Designing a minibinder against ribonuclease M5

The target is ribonuclease M5 from Mycoplasmatota.

Target sequence: MNYKQVIVVEGTHDEQKIKSIYPNIDCIVTNGSEISRETLNLIYQTSLIRDVVLFLDPDFPGKKITNEILNTKGNFKIAYINKMKALNKTNTKVGIEHCNKEDIVLALNNLISLDYTRDSITRLDLLRRGLISNENSASKRSVLCEKLNIPYVNGKALLRNLNMLGIKLERIDEIIDEFKS

Starting binder sequence: SEEEARRAAVILKGLGENEDYFKFLLRARVRAHRAEAGLSLDDEDIEEDAEERYRKLLAYYEAQL

A model of the two together, with the target as the first chain:
Amino acid sequence: MNYKQVIVVEGTHDEQKIKSIYPNIDCIVTNGSEISRETLNLIYQTSLIRDVVLFLDPDFPGKKITNEILNTKGNFKIAYINKMKALNKTNTKVGIEHCNKEDIVLALNNLISLDYTRDSITRLDLLRRGLISNENSASKRSVLCEKLNIPYVNGKALLRNLNMLGIKLERIDEIIDEFKS
Amino acid sequence: SEEEARRAAVILKGLGENEDYFKFLLRARVRAHRAEAGLSLDDEDIEEDAEERYRKLLAYYEAQL
């Protein structure tokens, strides 16, 4: 775990369990079976500057909250524990708080990203970054391609090539930030 | 690296044992993507797309073994 990581959990008991293992880790608690707009925005904004890990309960409410967070278009990773390992002693409640330490550590060390599918970058992503349909787009694409060590191409071909190569928006944004310097 | 291969093996086991959970998440993401791109939202097309995405997710980690 590094200092940039923030773990999203469902309740304060889940937070307490994780902090018993990682005392200095930051958590965001979603509270309840529904997540507020304010909490969704906090999670999204946090994902722009820190590594955000989704670690909701492995049940239907937790899956639903996970999807709502993923739909904010932030960059997230998922820690997952099988539901059978998250049951309390009577098998009546599901929660990360009921997991043993070893299972929590394993989940947090083996993060899953659903963004590996080839088409993670959209035309709108390039447009918002001035890489297409803007006066200086060709110049920006040229610098980006040089920094990525790929051939210079037009905007449509760039979109296809970035997705084919599995390049993430975060890497593009890092390069654009260096370009402004 | 050997550490990346060990992590990939753990992740692959987790994905396989929890296929329905990850397919549920992928269906939601596929639906959102397809709606934004103006593609079909028919349940059969979403399921086929999500199945392909799940297979690609497995392949990504298999390549690290």

Every structure and binding outcome described here was computed, and none was measured.

The first round changed binder Phe22 to Lys and Phe24 to Glu, and the variant greatly underperformed the starting sequence in silico. Both positions lie in helix 2, where Phe22 had rested against target Tyr80 and Ile112, and Phe24 against target Phe60, Lys63 and Asn67. The variant could not be placed reliably on the target, plausibly because burying charges in place of aromatic rings is costly. The starting design remained the parent sequence.

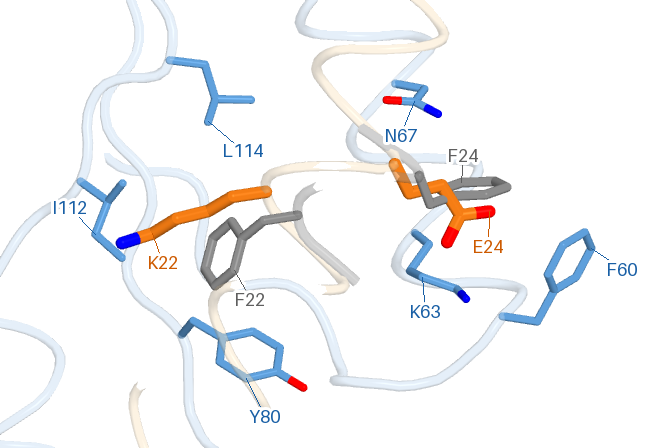
Phe22 to Lys and Phe24 to Glu, overlaid on the earlier pose near target Phe60, Lys63, Asn67, Tyr80 and Ile112, with old side chains gray, new ones orange and target residues blue. The close-ups each come from a single predicted structure, whose polar contacts are dashed; the discussion ignores those that don't recur across predictions.

Round two, Arg7 to Glu with Leu26 to Gln, gave a poorer predicted binder and was dropped. Arg7, in helix 1, had only grazed target Asn109 and Asn110, while Leu26, in helix 2, lay against target Leu114. No dependable pose emerged. Polar glutamine may be a poor partner for that leucine, though the charge reversal could also matter.

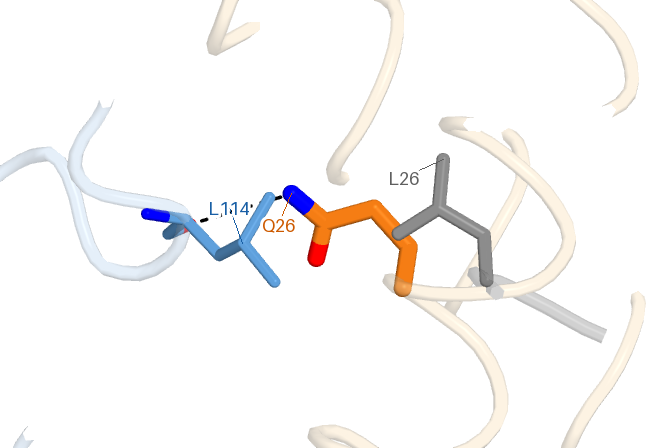
Leu26 to Gln beside target Leu114.

Leu25 to Ala and Tyr60 to Lys came next and were predicted to weaken binding, so neither was kept. Leu25, in helix 2, had contacted target Thr66 and Leu114, whereas alanine hardly reached Leu70 and Leu114. In helix 3, lysine lost the tyrosine's contact with target Tyr116. New contacts elsewhere apparently did not repay the lost packing.

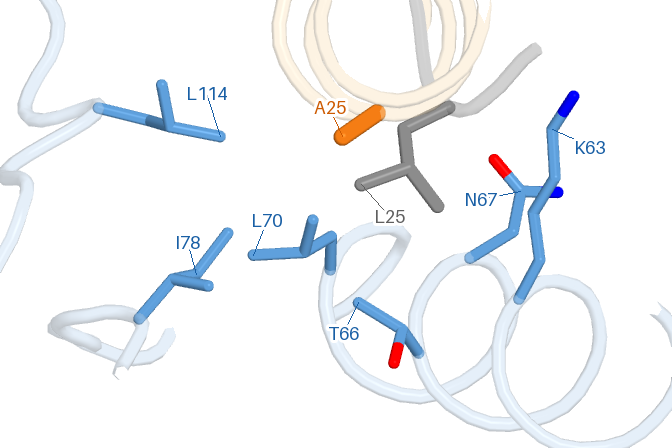
Leu25 to Ala among target Thr66, Leu70 and Leu114.

In round four, Glu17 to Gln and Tyr60 to Ile underperformed the parent sequence in silico and were discarded. Glu17, in helix 1, had brushed target Asn82, and glutamine found no lasting partner. Ile60 still met target Tyr116, so the contacts explain little, although both replacements of Tyr60 fit a preference for an aromatic ring.

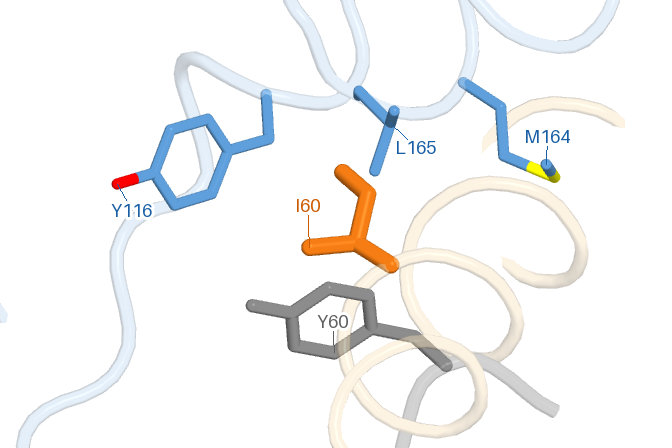
Tyr60 to Ile near target Tyr116.

Round five combined Asp49 to Glu with Lys56 to Arg, both in helix 3, and produced a better predicted binder. Position 49 made no stable contact in either form. Lys56 had made none either, but arginine reached target Thr117 and Thr122, perhaps helped by its broad, flat guanidinium group. Helix 2 also traded contacts, with binder Ala28 moving from target Asn67 to Leu70. The credit could not be divided, and both substitutions entered the parent sequence.

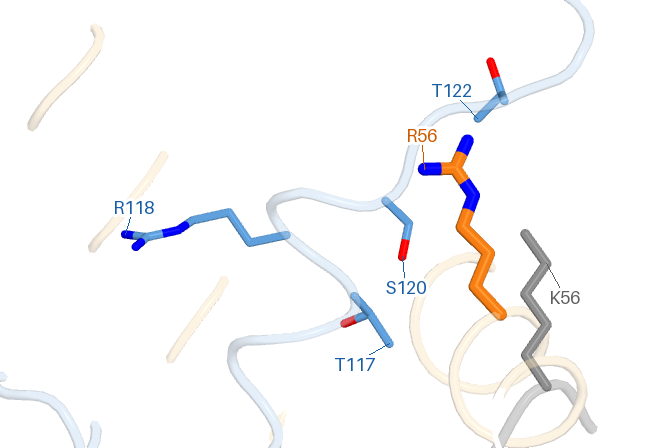
Lys56 to Arg near target Thr117 and Thr122.

Arg53 to Ile and Leu57 to Ile, in round six, were predicted to weaken binding sharply and were rejected. Both helix 3 residues had leaned on target Thr117, and Arg53 also on Arg118. The prediction no longer settled on a pose. Isoleucine branches close to the backbone, which may suit both the helix and this surface less well.

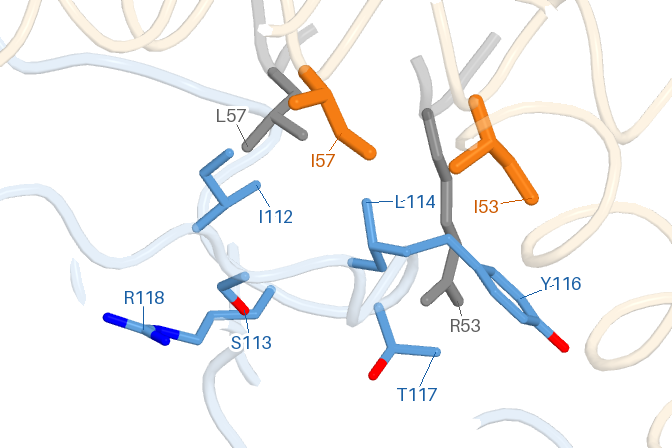
Arg53 to Ile and Leu57 to Ile near target Thr117 and Arg118.

Round seven paired Leu25 to Arg with Arg53 to Leu, yielding a far poorer predicted binder that was set aside. Leu25 had nestled among target Thr66, Asn67, Leu70 and Leu114, and Arg53 had lain along Thr117 and Arg118. No trustworthy complex was obtained. Taken with the alanine variant, this suggests that position 25 needs nonpolar bulk, but the loss of Arg53 could equally be responsible.

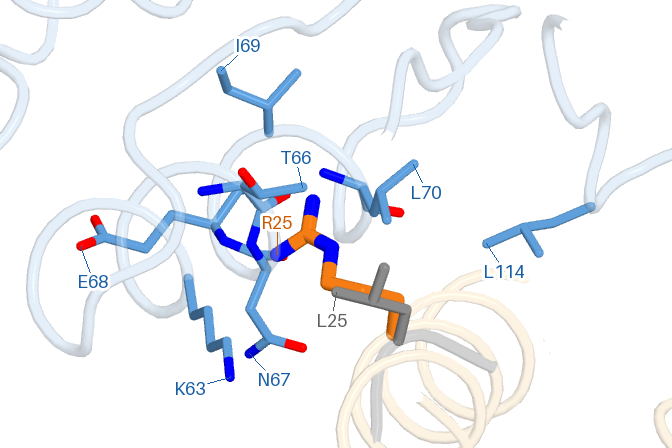
Leu25 to Arg, overlaid on the earlier pose among target Thr66, Asn67, Leu70 and Leu114.

With Val10 to Ala and Asn18 to Pro, round eight underperformed heavily in silico, and the parent sequence stood. Shortening Val10, in helix 1, removed its contact with target Asn110. Asn18, in the loop between helices 1 and 2, had hydrogen-bonded to target Tyr80, whereas proline merely rested against it. The binder also shifted on the target, possibly because proline restricts the loop's backbone.

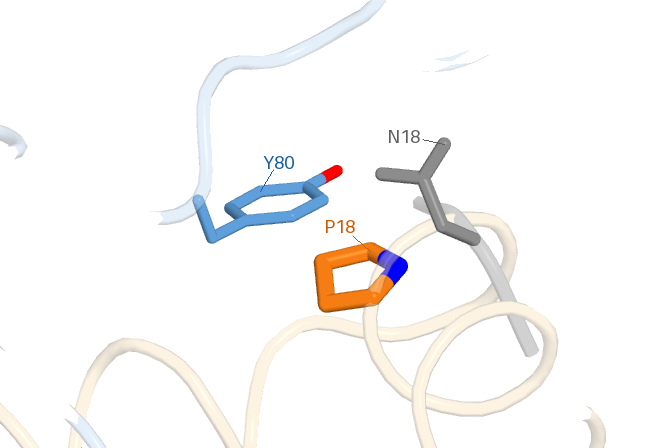
Asn18 to Pro beside target Tyr80.

Round nine introduced Arg7 to Asn and Val10 to Gly, which were predicted to weaken binding and were not retained. Both original side chains had pressed on target Asn110, and their smaller replacements only skimmed it. Helix 1 probably needs their reach, and glycine also tends to destabilize helices.

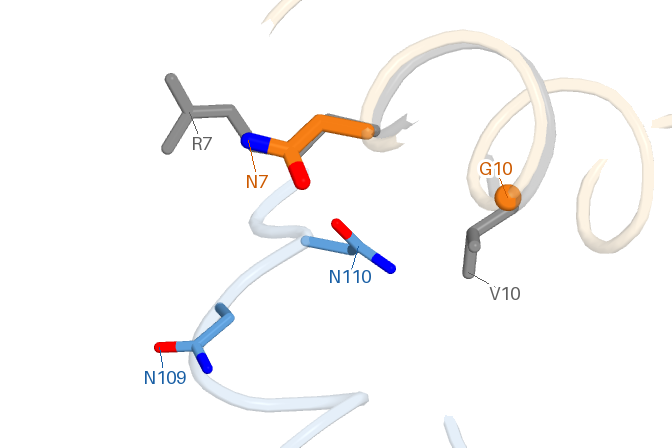
Arg7 to Asn and Val10 to Gly near target Asn109 and Asn110.

Ile11 to Val and Phe22 to Leu made a much poorer predicted binder in round ten and were abandoned. Ile11, in helix 1, had covered target Asn110 and Ile112, while Phe22 met Tyr80 and Ile112. The variant lacked a reliable pose. Both substitutions kept nonpolar character but removed volume, suggesting that fit matters around Ile112.

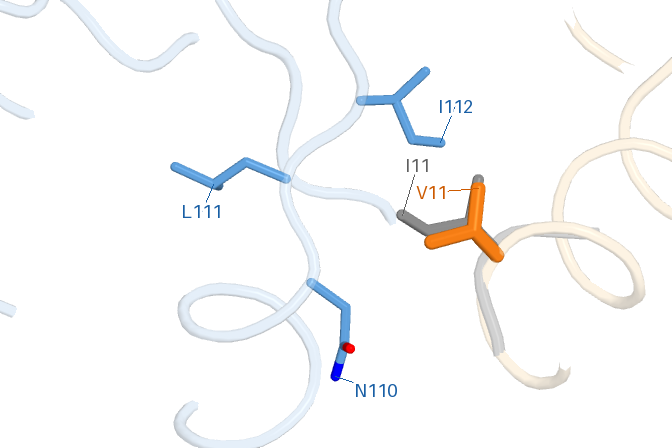
Ile11 to Val, overlaid on the earlier pose near target Asn110, Leu111 and Ile112.

Round eleven changed only Ala32 to Val, and the variant far outperformed the parent sequence in silico. From helix 2, alanine had touched target Asn71, while valine extended to Thr72 and Lys73 as well. Its added methyl groups probably filled space against this target loop. The gain belonged to this one substitution, which was carried forward.

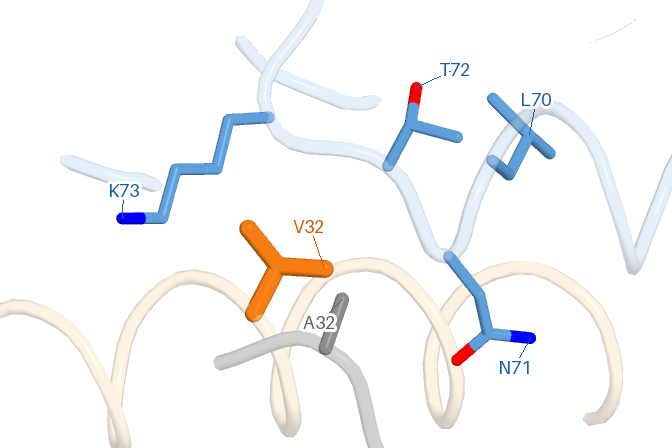
Ala32 to Val beside target Asn71, Thr72 and Lys73.

Gly14 to Ile and Leu39 to Glu followed in round twelve and were predicted to strengthen binding. Gly14, in helix 1, had scarcely touched target Tyr80, but isoleucine settled against both Tyr80 and Ile112. Binder Tyr21 regained contact with Tyr80, while Phe22 lost it. Position 39, in the loop after helix 2, had no persistent target contact before or after. Filling a nonpolar gap is the likelier explanation, though it was not tested alone, and both substitutions joined the parent sequence.

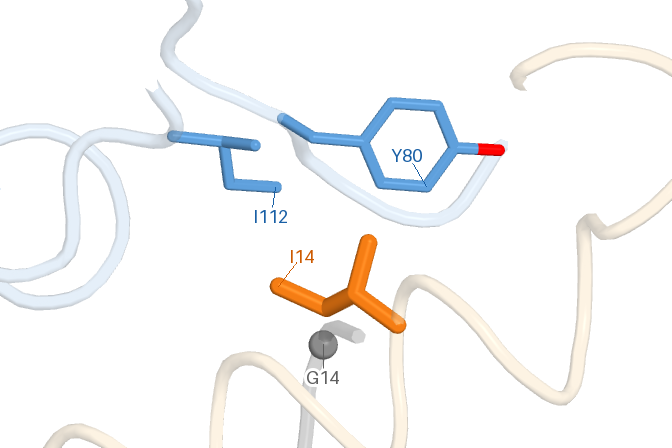
Gly14 to Ile near target Tyr80 and Ile112.

In round thirteen, Ile11 to Tyr with Glu17 to Arg gave a far poorer predicted binder, which was discarded. Tyrosine kept the contacts with target Asn110 and Ile112 and added a hydrogen bond to the backbone of Leu111. Position 17 stayed out of steady contact, and binder Tyr21 lost target Tyr80. These changes do not account for so large a drop, though the valine and tyrosine variants together hint that position 11 is sensitive to size.

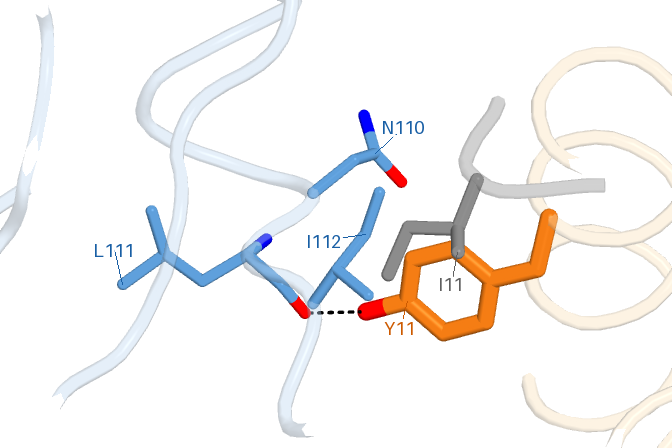
Ile11 to Tyr near target Asn110, Leu111 and Ile112.

Round fourteen, Arg7 to Tyr and Phe22 to Tyr, underperformed in silico and left the parent sequence unchanged. Tyr7 still touched target Asn110 but lacked arginine's hydrogen bond to the backbone of Asn109. Tyr22 stayed on target Ile112, yet hydrogen bonds from binder Asn18 to target Tyr80 and binder Arg31 to target Asn71 disappeared. The weaker polar network may explain the result.

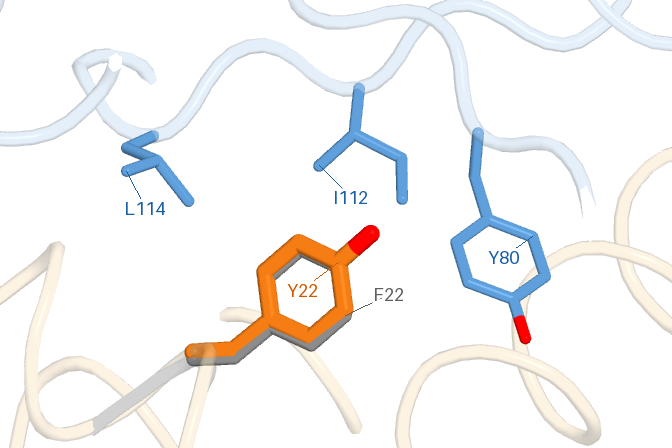
Phe22 to Tyr near target Tyr80, Ile112 and Leu114, with the old binder overlaid on the new pose.

His33 to Arg, in round fifteen, left predicted binding essentially unchanged and was not adopted. The helix 2 histidine had rested on target Arg118, while arginine held no lasting contact, so that interaction probably contributed little.

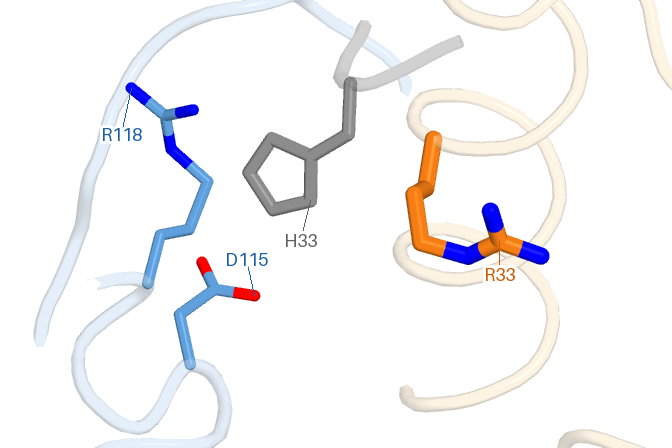
His33 to Arg near target Asp115 and Arg118.

The best design overall came from round twelve and carried Gly14 to Ile, Ala32 to Val, Leu39 to Glu, Asp49 to Glu and Lys56 to Arg. It far outperformed the starting sequence in silico, with a confidently modelled interface.

Final binder sequence: SEEEARRAAVILKILGENEDYFKFLLRARVRVHRAEAGESLDDEDIEEEAEERYRRLLAYYEAQL

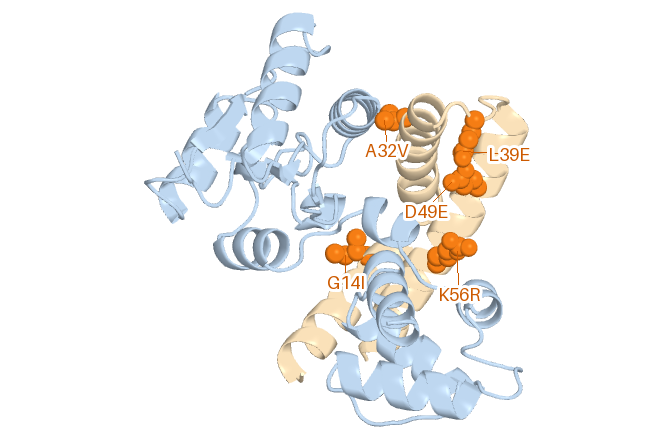
The final complex, with the target pale blue, the binder pale orange and side chains that differ from the start as orange spheres.

The predictions favor a closely fitted nonpolar center on this target: binder Ile11, Ile14 and Phe22 around target Ile112, and binder Leu25 and Leu26 against target Leu114. They most clearly favor valine over alanine at binder position 32, facing target Asn71 to Lys73. Around this center, they favor binder Arg7 and Val10 at target Asn110, a hydrogen-bonding Asn18 at Tyr80, Arg53, Arg56 and Leu57 along Thr117, and an aromatic residue at position 60 against Tyr116. Binder Arg29, never varied, bonded to the target backbone and formed a salt bridge with Asp115 in the final model. Most of these preferences are inferred from paired substitutions. With that caution, the predictions argue against charged or polar residues in the nonpolar center, shrinking side chains that already fit, enlarging position 11 to tyrosine, and placing proline at position 18.